A tyrosine on a loop, next to an aspartate, is the landmark of this site on a PqqD family protein from the Terrabacteria group. The site also takes in neighbouring helices and strands, and the binder is an antibody Fv. All structures and binding effects here are model predictions, so experiments might show something different.

Target sequence: MIASKTVYKFANNILKRFETGYDSGTYYLYNVTDDVLWAGNYSCKLLLDLLDGEKNTGELKEEFKNILQIDDINAINHSVDVILQELIQKGMIVEV

Starting design: VH: EVQLQQSGTVLARPGASVKMSCEASGYTFTKFLTHWLKKRPGQGLEWIGTINPKNGGTSYNQRFKGKAKLTAVTSTSTAYMELSSLTNEDSAVYYCTRENLLHLFGYLFDYWGQGTTLTVSS VL: DIQMTQTTSSLSASLGDRVTISCRASQDIDKRLTWYQQKPDGTVKLLIYYSDILESGVPSRFSGSGSGTDYSLTISNLEQEDVANYFCQQTLKLPLTFGGGTKLEIK

The two are predicted to dock like this:
């Protein structure tokens, strides 16, 4: 669904907050302009910390898989696409 | 091979306490959260709470605070649940589950124990 | 708490049929909906997460759909091994909550 050569970055006016607790934490994104909140898990934070406005989606997925090399992960590429599409729809990330 | 092996059937009297176990094998116990669920006949599953075996951190469904206590022993890769002040309402099958933290979507229970049946009778 | 409702508690169908099992949330859960299968021997298998993503190793005759408050599990070409209890789980917020289940039988 998302083309591998597309580059994304965070939109303007996105507040980011990582809260820890009993688990590995919750990563919050808030679009101040649209008044929209999104929450993801620690794996989402690891993924989204890789957005630098220069890596394309294919490179993003490869780097993310390298971070997660501890276990075999099937379908992670599809899950990345789903998360990125959700963030696009909510105005959290934009195409460079 | 991932397995969660739960302790055997428990018969108990009202007012007692019981402690049941969930022994993990085939994966690194401290890298995954362990959850506990309650199943009564004719009702849906109820989430009791979760424990992080790495640091002992817990989160409880408000309905089970004071009823359930979750602990874990990393040296034996075993999670425990203690239920106190037992009543007939505590008679149920109890499951332990593993949450797969590698998914980008939380709270996915990919492996389940076989269940521990608790019967509380006067 | 978010209440999850499966109004059909049991369902009978024939081999080869297509069946649809419904699950409704008391509020918008933004596709944070998981389906599980519990076989008669008690074993539980994760089938679908995020409303429509198949877990690895699950046959393609299983599919999920839905958004907002209304979600469905569809099973095509029913096989004898599909006799099970099917239940949904919302994964949006704590406490995690589950539907009451729908038992599927082959007549």
């Amino acid at each position: 669904m998302i083309a591998s050569k597309t580059v994304y970055k965070f939109a303007n006016n996105i507040l980011k907050r990582f809260e820890t607790g009993y688990d590995s934490g919750t990563y919050y994104l808030y679009n101040v302009t649209d008044d929209v909140l999104w929450a993801g898990n620690y794996s989402c934070k690891l993924l989204l910390d890789l957005l630098d406005g220069e890596k394309n989606t294919g490179e993003l997925k490869e780097e993310f898989k390298n971070i997660l090399q501890i276990d075999d992960i099937n379908a992670i590429n599809h899950s990345v696409d789903v998360i990125l599409q959700e963030l696009i729809q909510k105005g959290m990330i934009v195409e460079v | 091979e991932v397995q969660l092996q739960q302790s055997g059937t428990v018969l108990a009297r009202p007012g007692a306490s019981v402690k049941m176990s969930c022994e993990a094998s085939g994966y690194t116990f401290t890298k995954f959260l362990t959850h506990w669920l309650k199943k009564r006949p004719g009702q849906g599953l109820e989430w009791i709470g979760t424990i992080n075996p790495k640091n002992g951190g817990t989160s409880y469904n408000q309905r089970f605070k004071g009823k359930a206590k979750l602990t874990a022993v990393t040296s034996t890769s075993t999670a425990y649940m203690e239920l106190s002040s037992l009543t007939n309402e505590d008679s149920a099958v109890y499951y332990c589950t593993r949450e797969n933290l590698l998914h980008l979507f939380g709270y996915l229970f990919d492996y389940w124990g076989q269940g521990t049946t608790l019967t509380v009778s006067s | 708490d978010i209440q999850m409702t499966q109004t059909t508690s049991s369902l009978s169908a024939s081999l080869g049929d297509r069946v649809t099992i419904s699950c409704r949330a008391s509020q918008d859960i933004d596709k944070r909906l998981t389906w599980y299968q519990q076989k008669p021997d008690g074993t539980v298998k994760l089938l679908i997460y995020y409303s429509d993503i198949l877990e690895s190793g699950v046959p393609s005759r299983f599919s999920g759909s839905g958004s907002g408050t209304d979600y469905s599990l569809t099973i095509s070409n029913l096989e004898q091994e599909d006799v099970a209890n099917y239940f949904c789980q919302q994964t949006l917020k704590l406490p995690l909550t589950f539907g009451g289940g729908t038992k599927l039988e082959i007549k």

Numbering runs sequentially along each chain, not by an antibody scheme. Binder residues are marked heavy or light, and all others belong to the target. Each candidate is built on the running best and compared with it.

Heavy N52 in CDR-H2 hydrogen-bonds to the backbone of Y22, while light S56 in CDR-L2 has no lasting contact. Is heavy N52P with light S56T a good idea or a bad one for binding? Neither, really: predicted binding holds steady, and the starting design stays. Neither new residue engages the target, and heavy T50 leaves Y22. New contacts, including heavy L102 with L68 and heavy L104 with L47, may offset the lost hydrogen bond.

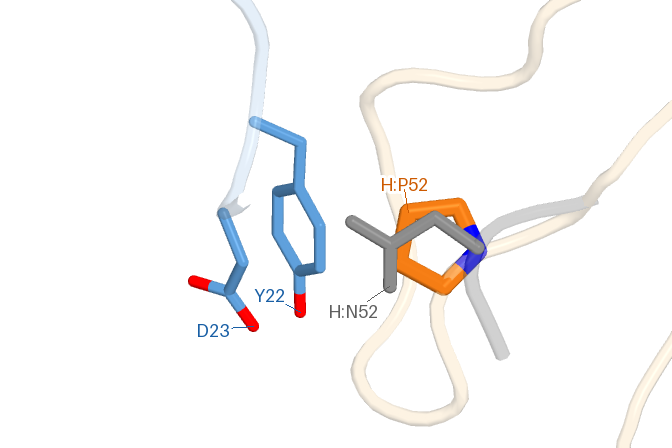
Heavy N52P beside Y22 and D23, with the old side chain gray, the new one orange and target residues blue. The close-ups each come from a single predicted structure, whose polar contacts are dashed; the discussion ignores those that don't recur across predictions.

Heavy G57, also in CDR-H2, only grazes Y22. What does heavy G57K do to binding? Neutral, the prediction says, so it is not kept. The lysine rests against Y22, but extra contact here seems to be worth little.

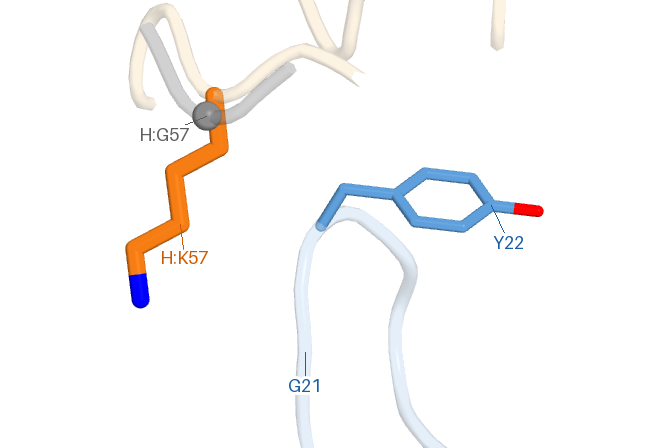
Heavy G57K with G21 and Y22.

Heavy K31 in CDR-H1 makes no regular contact with the target. Up, down or flat: where does binding go after heavy K31I? Down, as modelled. The isoleucine just brushes L68 and heavy Y107 gains a hydrogen bond to T26, while heavy T50 loses Y22 and light I53 loses H78. A small shift in the pose may be responsible.

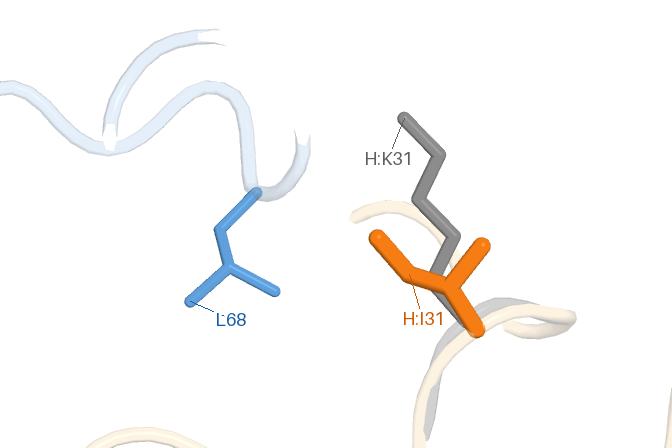
Heavy K31I near L68, with the old binder laid onto the new pose.

Light Y49, a framework residue, skims S79, and light L94 in CDR-L3 lies against Y22. Does light Y49R with light L94V improve recognition of the target? No, predicted recognition worsens. The arginine only skims A75 and S79, and the shorter valine no longer reaches Y22. Either substitution could carry the cost.

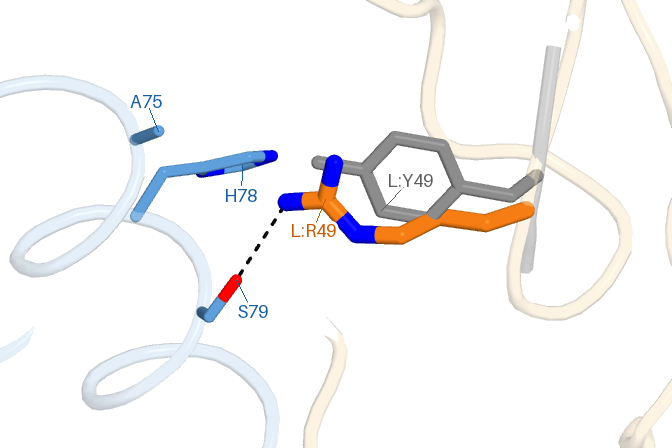
Light Y49R with A75, H78 and S79.

Light L94 therefore still lies against Y22. Judge the light L94E candidate: does binding drop? No, it is predicted to climb sharply, and this becomes the running best. The glutamate keeps contact with Y22 and adds a hydrogen bond, which plausibly suits a tyrosine's pairing of ring and hydroxyl. Heavy L101 also meets D23. Heavy L102 reaches L68 and heavy L104 reaches L47, though both did so in neutral candidates too.

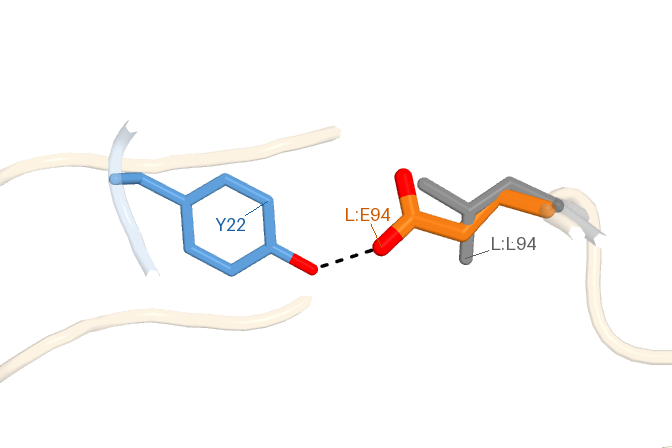
Light L94E with Y22.

In CDR-L1, light D30 forms a salt bridge with K90 while sitting near the like-charged E86, and light R32 forms a salt bridge with E86. Is light D30K with light R32N a good idea or a bad one? A bad one: predicted binding falls steeply. Neither replacement holds on to the target, and heavy L33 loses D23. Breaking both salt bridges is the likely cause, though their shares cannot be separated here.

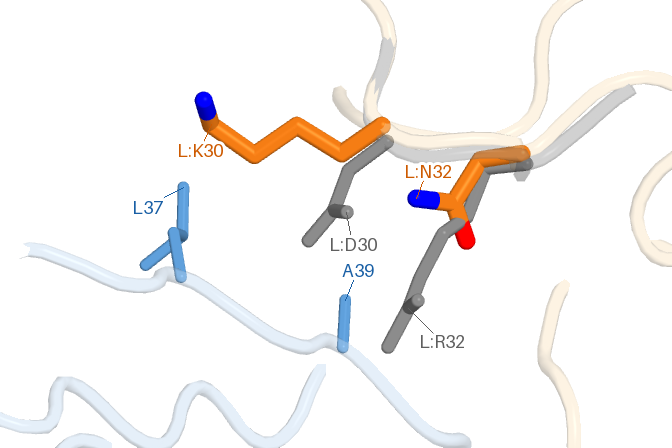
Light D30K and R32N with L37 and A39, the old binder laid onto the new pose.

Heavy G57 grazes Y22, and heavy L101 in CDR-H3 leans on D23. What is the effect of heavy G57M with heavy L101R? Negative, by the prediction. The methionine meets Y22, and the arginine hydrogen-bonds to S24 and the D23 backbone, with a main-chain bond to S43. Heavy L102 loses L68, but the contacts do not clearly explain the decline.

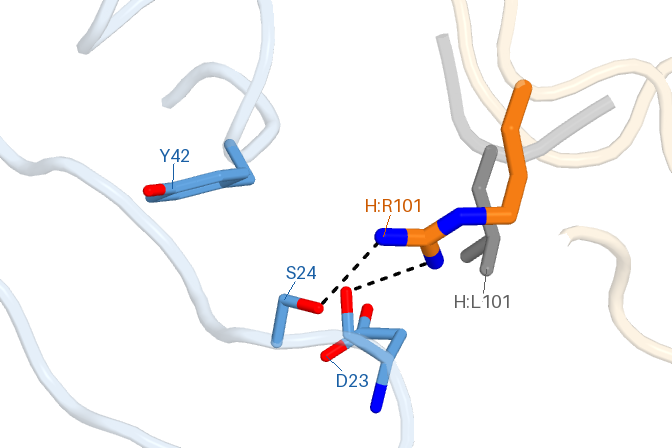
Heavy L101R with D23, S24 and Y42.

Heavy L104 in CDR-H3 nestles among S43, C44, L47, F64, S79, V80 and I83. Is binding up, down or flat after heavy L104D? Far down, in the prediction. The model can no longer place the binder with confidence, so no new contacts can be trusted. Burying a charge in this largely hydrophobic pocket probably costs too much.

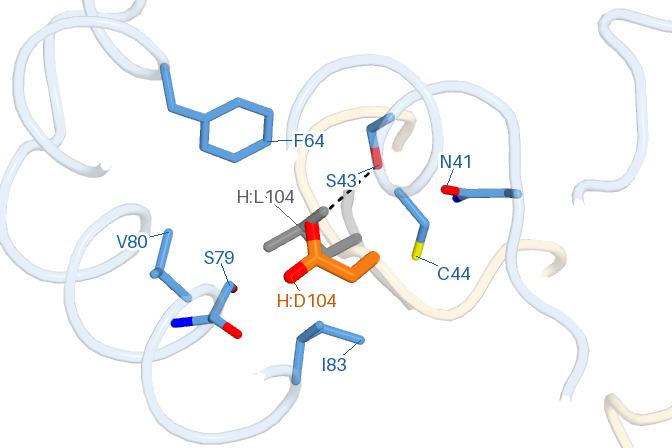
Heavy L104D with S43, C44, F64, S79, V80 and I83.

Heavy L101 still leans on D23, and light L92 in CDR-L3 has no stable contact. Does heavy L101E with light L92K improve recognition? Yes, predicted recognition improves, and both substitutions join the running best. The glutamate lies along D23 and S24 and hydrogen-bonds to the side chain and backbone of S24, perhaps outweighing repulsion from D23. Heavy L102 gains Y42, while heavy L33 loses D23. The lysine finds no partner, but neither substitution is tested alone, so the credit belongs to the pair.

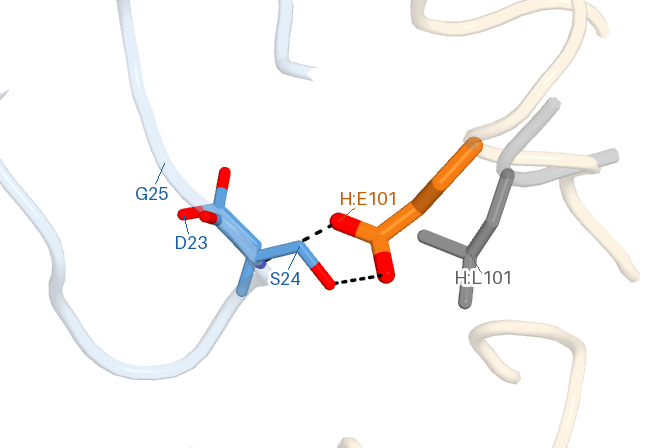
Heavy L101E with D23, S24 and G25.

Heavy T50 in CDR-H2 sits against Y22. Judge heavy T50Y: does binding drop? Yes, it is expected to. The new ring contacts D23 instead, and both heavy S59 and light E94 lose Y22. Despite new hydrogen bonds from heavy N55 and heavy E101, the bulk seems to disrupt the cradle around Y22.

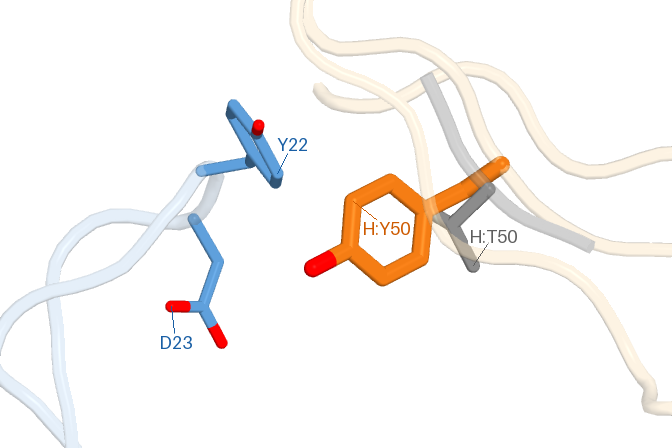
Heavy T50Y with Y22 and D23.

Light R32 pairs with E86. Is light R32I good or bad for binding? Bad: predicted affinity falls. Isoleucine cannot form the salt bridge and finds no other contact. With light D30 untouched, this suggests that the arginine matters in its own right.

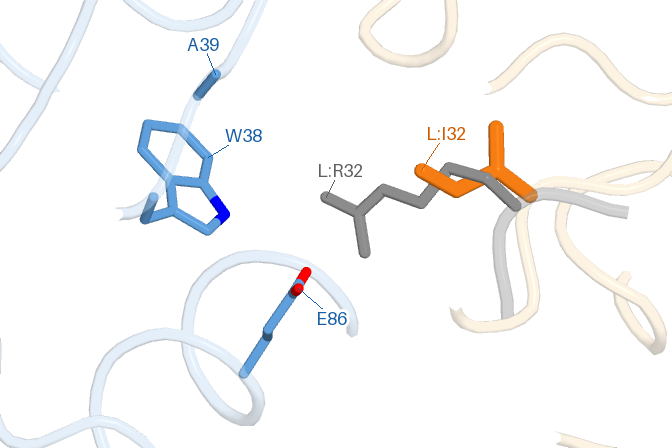
Light R32I with W38, A39 and E86.

Heavy G57 grazes Y22, while light E94 rests on it and hydrogen-bonds to it. What is the effect of heavy G57L with light E94L? Neutral, as computed, and the running best stands. Light L94 now hardly reaches Y22, but heavy L57 lies against it and heavy N55 bonds to its backbone. These gains may compensate, or the glutamate may matter less in this background.

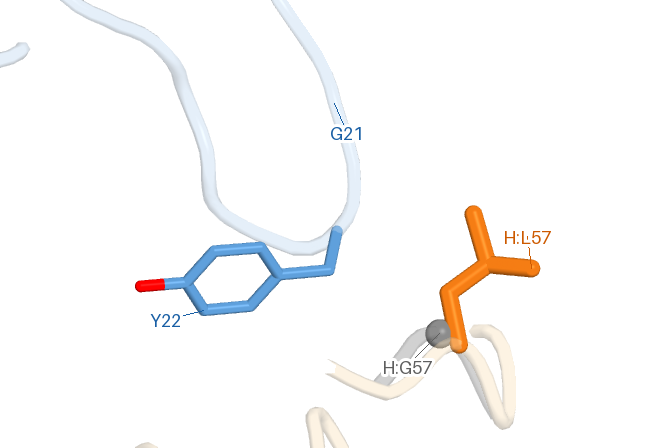
Heavy G57L with G21 and Y22.

Heavy E101 lies along D23 and S24 and hydrogen-bonds to S24, and heavy Y107 in CDR-H3 brushes Y22. Up, down or flat after heavy E101D with heavy Y107G? Down, the model predicts. The shorter aspartate keeps the hydrogen bonds but loses the snug fit, and the glycine touches nothing. Reduced reach or a looser loop could be responsible.

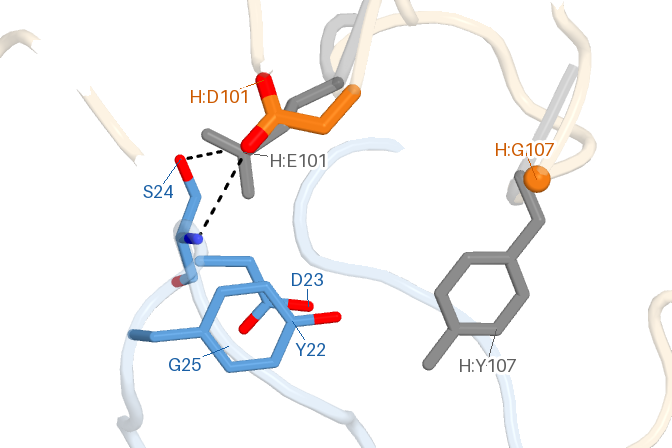
Heavy E101D and Y107G with Y22, D23, S24 and G25.

Heavy L102 contacts Y42 and L68, with a main-chain hydrogen bond to S43, and heavy L104 fills its pocket. Does heavy L102F with heavy L104M improve recognition? No, modelled recognition worsens. The phenylalanine trades L68 for S24, and the methionine stays in the pocket but loses S43 and V80. Shape probably matters as well as hydrophobicity, though either change could be at fault.

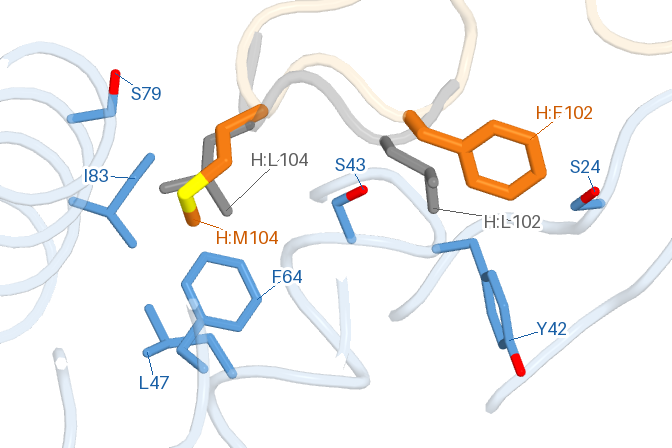
Heavy L102F and L104M with S24, Y42, S43, L47, F64, S79 and I83.

Heavy E101 still lies beside D23 and hydrogen-bonds to S24. Judge heavy E101H: does binding drop? Yes, a drop is predicted. Histidine touches D23 but loses the bonds to S24, and heavy L102 loses Y42, while heavy L33 picks up Y22. Those bonds probably help, yet the arginine and aspartate candidates also bond to S24 and fare worse, so bonding alone guarantees nothing.

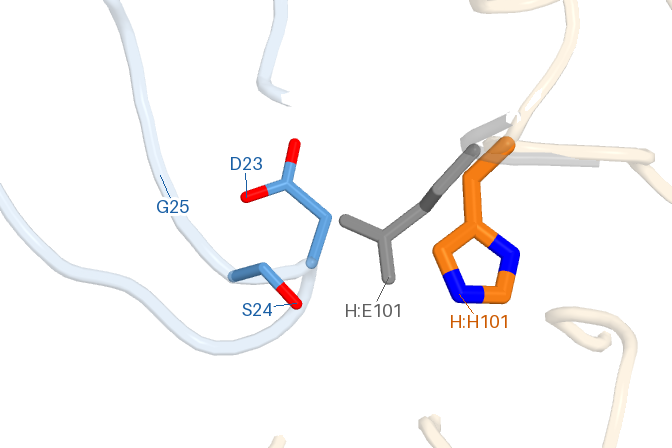
Heavy E101H with D23, S24 and G25.

The best design overall carries heavy L101E, light L92K and light L94E. It is predicted to bind far better than the start, with a confidently modelled interface.

Final design: VH: EVQLQQSGTVLARPGASVKMSCEASGYTFTKFLTHWLKKRPGQGLEWIGTINPKNGGTSYNQRFKGKAKLTAVTSTSTAYMELSSLTNEDSAVYYCTRENELHLFGYLFDYWGQGTTLTVSS VL: DIQMTQTTSSLSASLGDRVTISCRASQDIDKRLTWYQQKPDGTVKLLIYYSDILESGVPSRFSGSGSGTDYSLTISNLEQEDVANYFCQQTKKEPLTFGGGTKLEIK

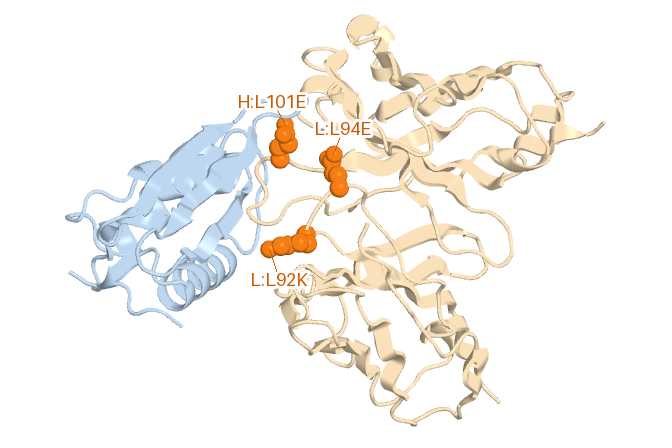
The whole final complex, with the target pale blue, the binder pale orange and side chains that differ from the start as orange spheres.

The predictions favor a hydrophobic CDR-H3 tip: leucine at heavy 104 in the pocket lined by L47, F64, V80 and I83, and leucine at heavy 102 against Y42 and L68. Heavy F105, never varied, sits alongside on V82 and I83. They also favor complementary charges, with light R32 facing E86 and light D30 facing K90. On the target's loop, they favor glutamate at heavy 101 for S24, a small residue at heavy 50 beside Y22, and glutamate at light 94, although leucine there holds level when paired with heavy L57. They weigh against charge in the pocket, broken salt bridges, bulk at heavy 50 and isoleucine at heavy 31, and they show no clear reward for a longer side chain at heavy 57.